# An antibody Fv against a Lachnospiraceae peptidase A2 domain-containing protein

The starting design is an antibody Fv that sits on its target, a peptidase A2 domain-containing protein from Lachnospiraceae, mainly through its heavy-chain loops. All structures and binding effects here come from computation, not measurement.

Target: MKQYNVPMELMGNILMLDVSLWSKKVNRFRNMMLVFDTGASVTTISKDILYQLGYDISSAKKTRITTASGIAYVDIVTIEKIKIGELIIENLEVYAHSFPEESFSVGVIGLNLMIDFNVLLDFQNRQIIWKEY

Starting design: VH: EVKLDETGGGLVQPGRPMKLSCVASGFKFSWYAMNWVRQSPEKGLEWVAQIQKKVLSYETYYSDSVKGRFTISRDDSKSSVYLQMNNLRVEDMGIYYCTGSTKLREYWGQGTSVTVSS VL: DVVMTQTPLSLPVSLGDQASISCRSSQSYLPGGRPIKVRWYLQKPGQSPKVLIYKNTNRESGVPDRFSGSGSGTDFTLKISRVEAEDLGVYFCSQTNDGRQTFGGGTKLEIK

Modelled complex:
Amino acid sequence: MKQYNVPMELMGNILMLDVSLWSKKVNRFRNMMLVFDTGASVTTISKDILYQLGYDISSAKKTRITTASGIAYVDIVTIEKIKIGELIIENLEVYAHSFPEESFSVGVIGLNLMIDFNVLLDFQNRQIIWKEY
Amino acid sequence: EVKLDETGGGLVQPGRPMKLSCVASGFKFSWYAMNWVRQSPEKGLEWVAQIQKKVLSYETYYSDSVKGRFTISRDDSKSSVYLQMNNLRVEDMGIYYCTGSTKLREYWGQGTSVTVSS
Amino acid sequence: DVVMTQTPLSLPVSLGDQASISCRSSQSYLPGGRPIKVRWYLQKPGQSPKVLIYKNTNRESGVPDRFSGSGSGTDFTLKISRVEAEDLGVYFCSQTNDGRQTFGGGTKLEIK
């Protein structure tokens, strides 16, 4: 219960993680792959995916963030449940973002999901190990 | 240059199966949802099926008229999408187009003809 | 399902005329409050449909600026400012709801 072993997927040189997001539209999990990105402060999901899952972005609260190119505004959406292997996180705040038209990615897992764990990239056994501390 | 090449059409008797294939080039195939759309004089253009990209777990969707009879699949290593059509009916006849889509972009093939006749 | 209704079914024109084709959706919004976004296509005899307009108003690459799309809510319009011979064929509209696509019935643009 204090350690979760999650399969690793590499798409080229990009580390991907299988996740399941709760769909409010059909009341079940929807499976997808997100980029594992320690450079992202907050987990970010495509606006299109969030709409498809039944989350309302049109009335979502916005927040101001500072980027290298200046100040940007992003929508904040609370995901009811996110599942990573056997790990379930409830009521996770994520940023809603419009991804480039031609992109394989539909979202990134950022530090707000990782900070409560010791996270080990085990390339030898092709897994990511999440340990509670 | 984007190219989608459908093959496998032809004449088939009602109740029999047929498999369509589509080979794509000129775009990043694994980044696109792939679809089949058919066209007939009676019904016009009709979406048939979609298979999502790998990062969306290759999820499949079907129109109600084909659900349970047709199976869409893809092989990203071959840049190919397939439609297995079982228990074909006369109302399934038409030109079948392979399409690739994102939210803003949509590519079309030239179509392959499916004739369902005794 | 969102039903797309096109009018007219046939539109006879002379070369150089302005043409206007209408598409109406059965509802104003998709689930989650998303507005209807329409694509317009031209299908020439013996060819597959080709995208002209996406997201109601955006011309696809290589589409002449005599084509323009407009509309919102339930009512959408494709206009051709000066019809040329290469513009003849059948025009379709479509919308997509979470991968499910529905098409209008078509409008044949033809010479008087």

Numbering runs sequentially along each chain, without an antibody scheme.

Heavy-chain CDR-H2 covers a hydrophobic patch. Its V55 touches target M11, M33 and F104 and hydrogen-bonds to M33 backbone to backbone, while its L56 rests on target I49 and V106. Heavy-chain W31 lies along the target loop from E102 to F104. Salt bridges join heavy-chain K54, E59 and R105 to target E9, R30 and E101/E102 respectively, and light-chain D98 to target K25.

## CDR-H2 and the surrounding charges

Heavy-chain S57I with light-chain P31D leaves the predicted hold on the target tighter than at the start. The serine hydrogen-bonds to the backbone of target N31; isoleucine gives that up to lie along the strand from N31 to M33. The proline has no steady contact, whereas aspartate forms a salt bridge with target K25. Either the broader nonpolar contact or the new charge pair could explain the gain. Both mutations enter the running best.

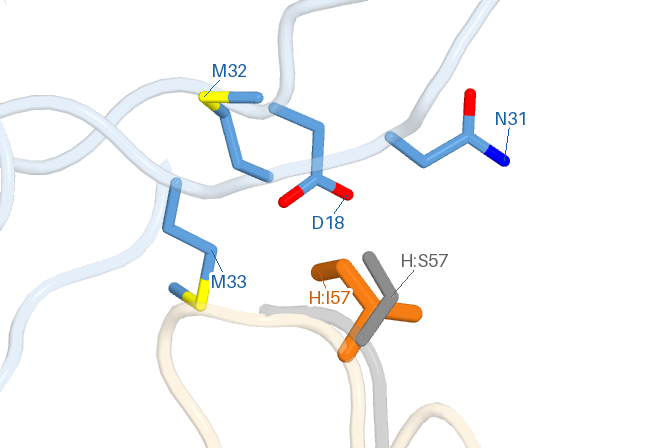
Heavy-chain S57I beside target N31, M32 and M33, with the old side chain gray, the new one orange and target residues blue. In every panel, a dashed line is a polar contact in that particular model; the text counts only contacts that most of the models share.

Next comes heavy-chain V55I with K103N, and predicted affinity falls sharply. In the running best, the valine sits among target M11, M33 and F104, and the lysine pairs with target D48. The variant cannot be placed reliably, so crowding by isoleucine and loss of the charge pair are only possible causes.

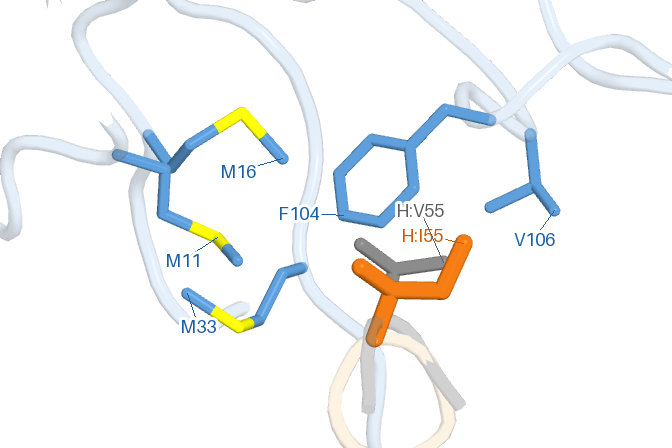
Heavy-chain V55I among target M11, M33 and F104.

According to the prediction, heavy-chain L56F with K103N makes the binder far worse at holding the target. An aromatic ring replaces the leucine that meets target I49 and V106, and the charge facing target D48 is again removed. No dependable structure shows which matters more.

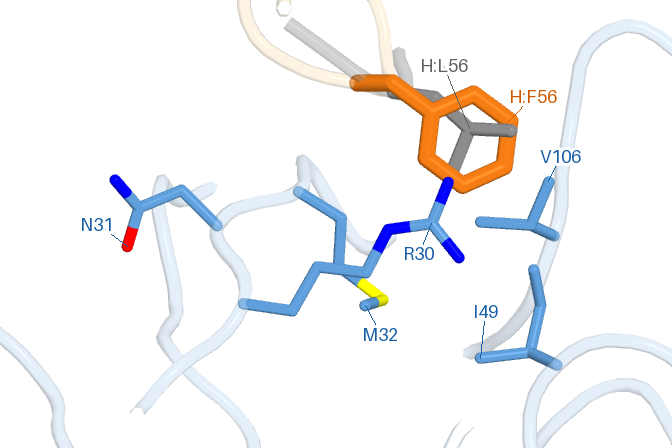
Heavy-chain L56F near target M32, I49 and V106.

Heavy-chain K53Y and L56H with light-chain D98Q leave the modelled grip much looser. The original residues, in turn, bond to the backbone of target S103, cover I49 and V106, and pair with K25. Polar histidine may suit the hydrophobic patch poorly, and glutamine cannot form a salt bridge, but the new contacts are uncertain.

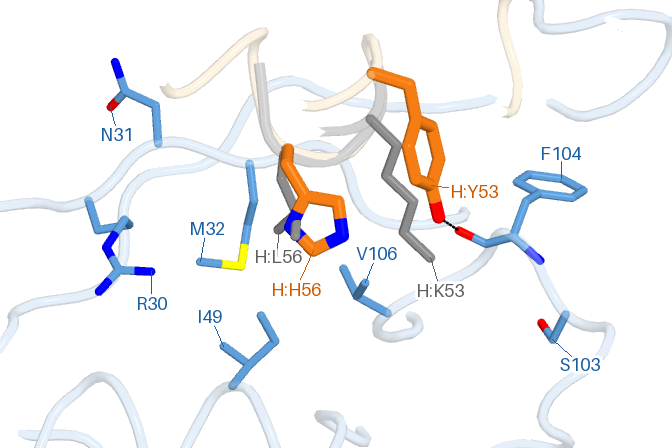
Heavy-chain L56H and K53Y with target I49, S103, F104 and V106.

With heavy-chain V55L and L56F, computed affinity drops steeply. Both side chains stay hydrophobic but grow, and no convincing binding arrangement emerges. Plausibly the target patch from M11 and M33 across to I49 selects for shape as well as nonpolar character.

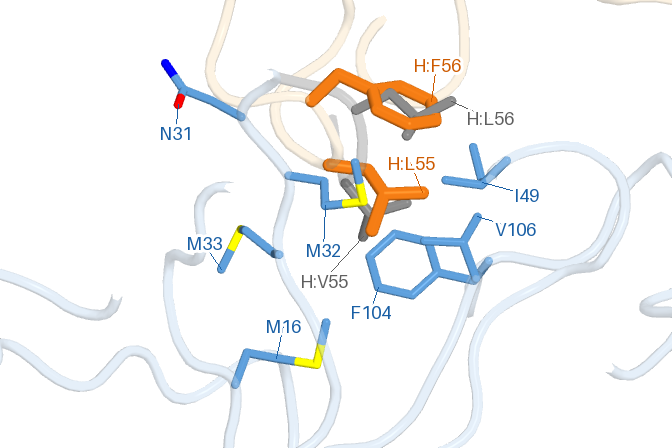
Heavy-chain V55L and L56F with target M33, I49, F104 and V106.

Heavy-chain K54R with light-chain D98E is predicted to make binding much weaker. The lysine pairs with target E9 and leans on M11 and M33; the aspartate pairs with target K25 and touches Q52. Both charges are preserved, so side-chain geometry may matter, though the variant's placement is too uncertain to tell.

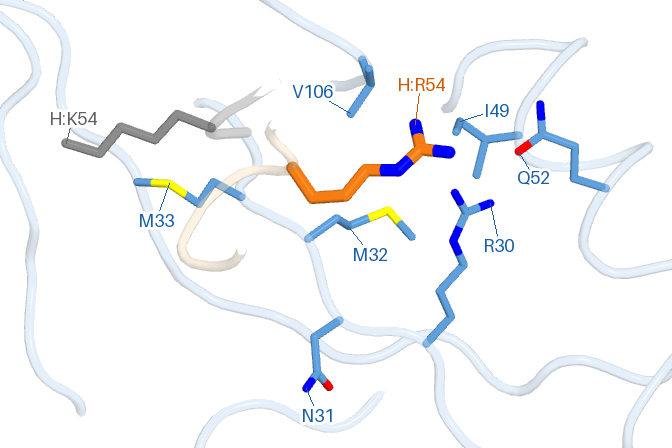
Heavy-chain K54R laid onto the earlier design's pose, with target R30, N31, M32 and M33.

Heavy-chain L56I with light-chain D31T leaves the expected hold far looser. Isoleucine moves the branch point of the side chain facing target I49 and V106, and threonine removes a charge facing target K25. Either could hurt, and there is no trustworthy complex to inspect. The first variant remains the running best.

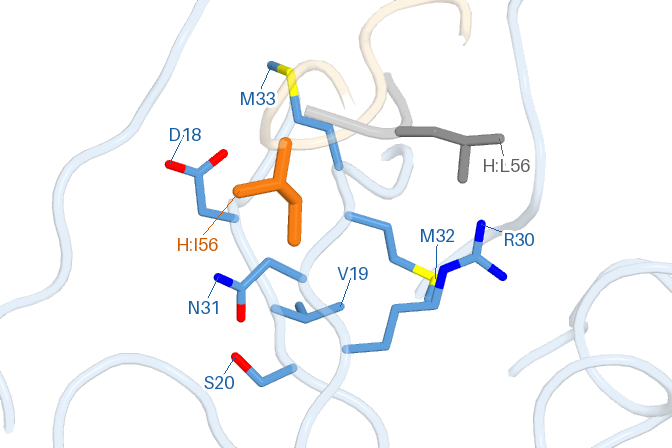
Heavy-chain L56I laid onto the earlier design's pose, with target R30, N31, M32 and M33.

## The light-chain edge and the heavy-chain flanks

For light-chain R34E with D98N, predicted affinity worsens. In the running best, the arginine forms a salt bridge with target D48. Glutamate keeps its contact with target Y51 but sets a negative charge beside D48. Asparagine loses the bridge to target K25 and only grazes K25 and Q52. Poorer charge matching is the likely explanation.

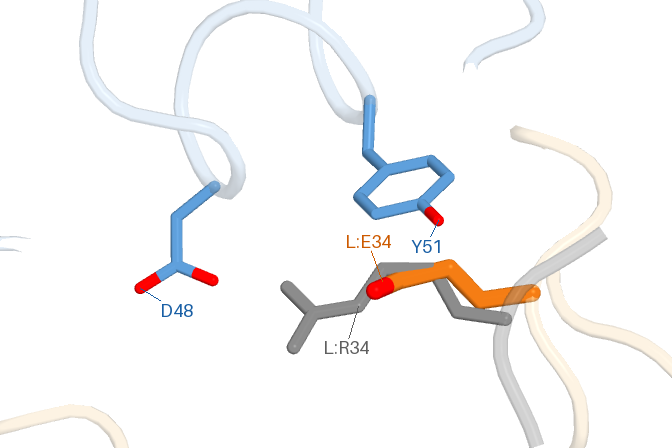
Light-chain R34E beside target D48 and Y51.

In the prediction, heavy-chain K103L with light-chain D98S makes the binder much worse at holding on. The mutations remove charges that pair with target D48 and K25. This fits a role for salt bridges at the rim, although the new contacts cannot be read with confidence.

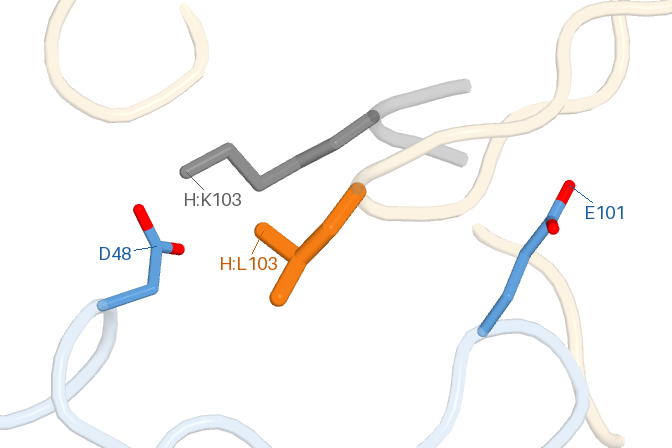
Heavy-chain K103L with target D48 and E101.

Heavy-chain W31K with light-chain D98E loosens the computed hold greatly. Glutamate keeps the bridge to target K25, but lysine scarcely reaches target E102, S103 and F104, which the tryptophan covers. Heavy-chain Y32, K53 and V55 also lose contacts with that loop, suggesting that the broad ring helps seat its neighbours. The running best is unchanged.

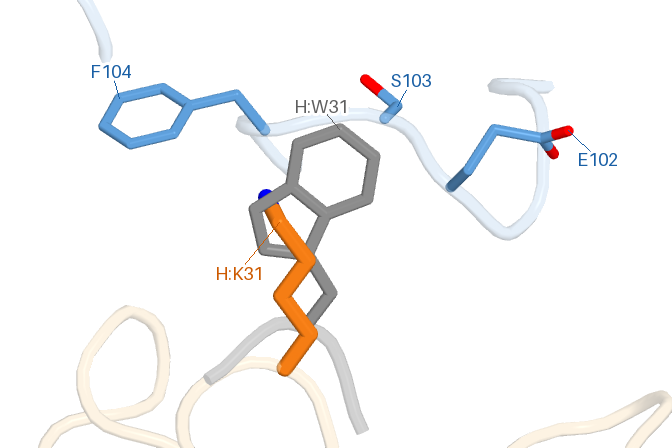
Heavy-chain W31K beside target E102, S103 and F104.

## The heavy chain along the target's acidic loop

Heavy-chain L104D comes alone, and predicted affinity improves. Leucine simply rests against target E101; aspartate keeps that contact and adds a hydrogen bond from its own backbone. It also brings like charges together, so charge matching does not explain the result. Perhaps the bond, or a more polar residue at this site, outweighs the repulsion. The mutation is carried forward.

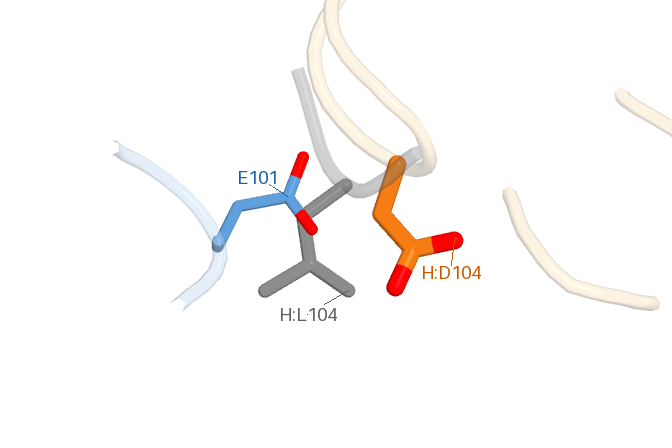
Heavy-chain L104D beside target E101.

Heavy-chain L56F with Y107P is modelled as far worse at holding the target than the new running best. Phenylalanine retains target I49 and V106 and also reaches R30 and M32, while proline loses the tyrosine's faint touch on target E102. Elsewhere, heavy-chain Y32 and K53 lose their hydrogen bonds to target E102 and S103. The ring may shift the binder, or proline may distort CDR-H3; either way, extra contact need not mean a better fit.

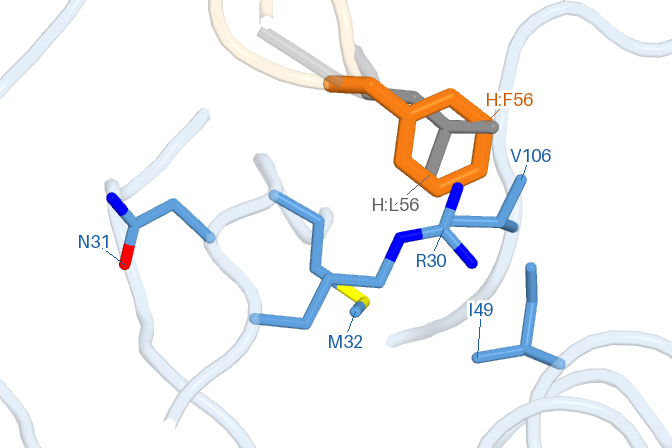
Heavy-chain L56F among target R30, M32, I49 and V106.

Heavy-chain K53Y and T102S with light-chain Q101K tighten the predicted hold. Tyrosine trades the lysine's hydrogen bond to the target S103 backbone for one to the F104 backbone, and lies against F104. Serine keeps the threonine's bond to target E101, and light-chain position 101 has no steady contact before or after. Heavy-chain V55 gains target V106 and heavy-chain K103 gains target F99 and P100, although heavy-chain Y32 lets go of target E102.

Better packing along this loop is a reasonable inference, but no single mutation can take the credit. K53Y also appears in an earlier, much poorer variant, so its companions evidently matter. All three mutations join the running best.

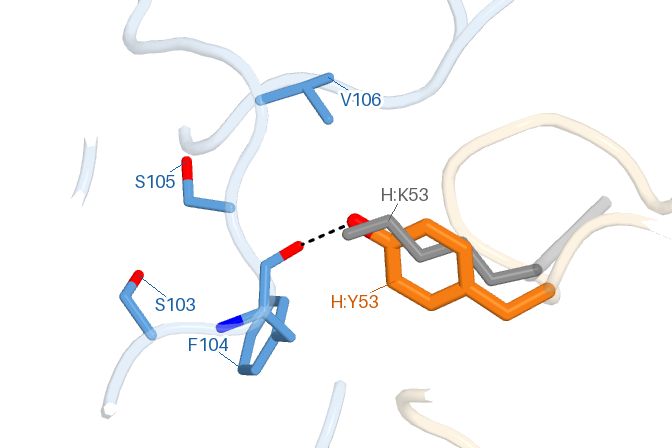
Heavy-chain K53Y beside target S103, F104, S105 and V106.

## The light-chain loops and the hydrophobic centre

With light-chain K37Y and N97H, computed affinity rises. Position 37 makes no steady target contact in either form, and histidine only brushes target K25, which the asparagine does not steadily reach. Light-chain D98 loses its contact with target Q52. These contacts do not explain the gain. Both mutations are kept.

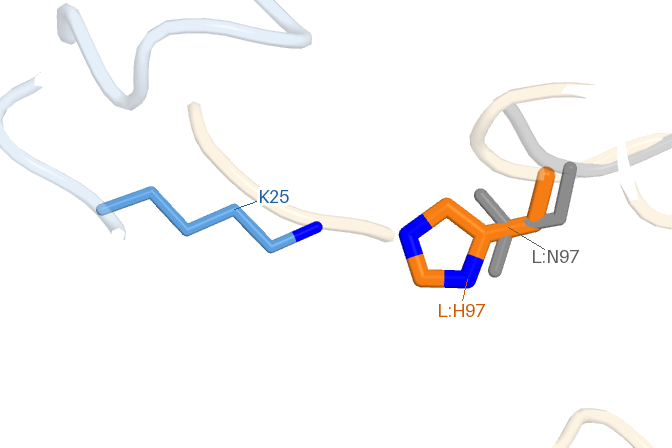
Light-chain N97H near target K25.

According to the prediction, heavy-chain V55I and K103Y with light-chain R34W make the binder far worse at holding the target. In the running best, the valine touches target M11, M33, F104 and V106, the lysine follows target F99 to E101 and bonds to E101 and S103, and the arginine rests on target Y51. Every replacement is bulkier, so crowding is plausible, but no reliable structure confirms it. None is kept.

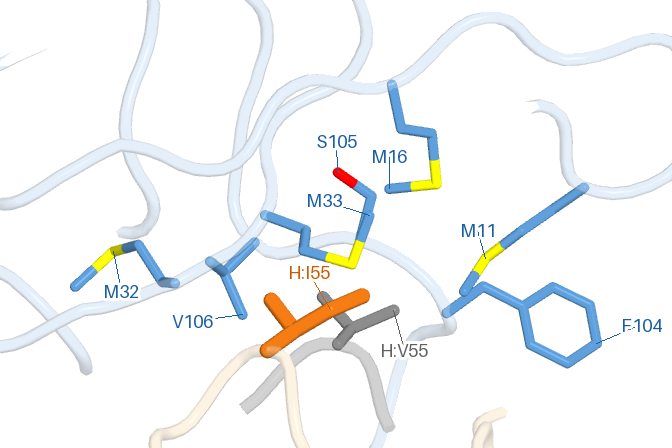
Heavy-chain V55I among target M11, M33, F104 and V106.

## The interface as a whole

The best design overall carries heavy-chain K53Y, S57I, T102S and L104D with light-chain P31D, K37Y, N97H and Q101K. It is predicted to bind far better than the start, and its interface is modelled with confidence.

Final design: VH: EVKLDETGGGLVQPGRPMKLSCVASGFKFSWYAMNWVRQSPEKGLEWVAQIQYKVLIYETYYSDSVKGRFTISRDDSKSSVYLQMNNLRVEDMGIYYCTGSSKDREYWGQGTSVTVSS VL: DVVMTQTPLSLPVSLGDQASISCRSSQSYLDGGRPIYVRWYLQKPGQSPKVLIYKNTNRESGVPDRFSGSGSGTDFTLKISRVEAEDLGVYFCSQTHDGRKTFGGGTKLEIK

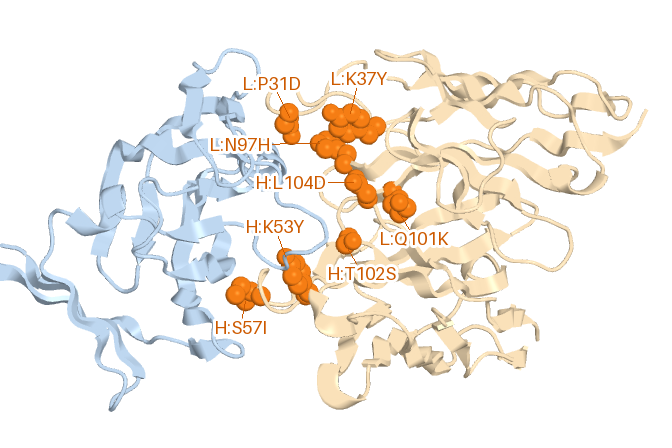
The whole final complex, with the target pale blue, the binder pale orange and side chains that differ from the start as orange spheres.

The predictions favor a closely fitted hydrophobic centre: heavy-chain V55 and L56 on the target patch of M11, M33, I49, F104 and V106, with heavy-chain I57 along the N31 to M33 strand. Against the target loop from F99 to F104, they favor aromatic heavy-chain W31 and Y53, with hydrogen bonds from heavy-chain S102, K103 and the backbone of D104. At the rim they favor complementary charges: light-chain D31 and D98 facing target K25, and heavy-chain K54 and E59 facing target E9 and R30.

They disfavor variants that enlarge or reshape heavy-chain V55 or L56, replace heavy-chain W31 or K103, or remove the acids around target K25, and even charge-preserving swaps at the rim can be costly. Only heavy-chain L104D is tested alone, so the other preferences are inferred from combined mutations and modelled contacts.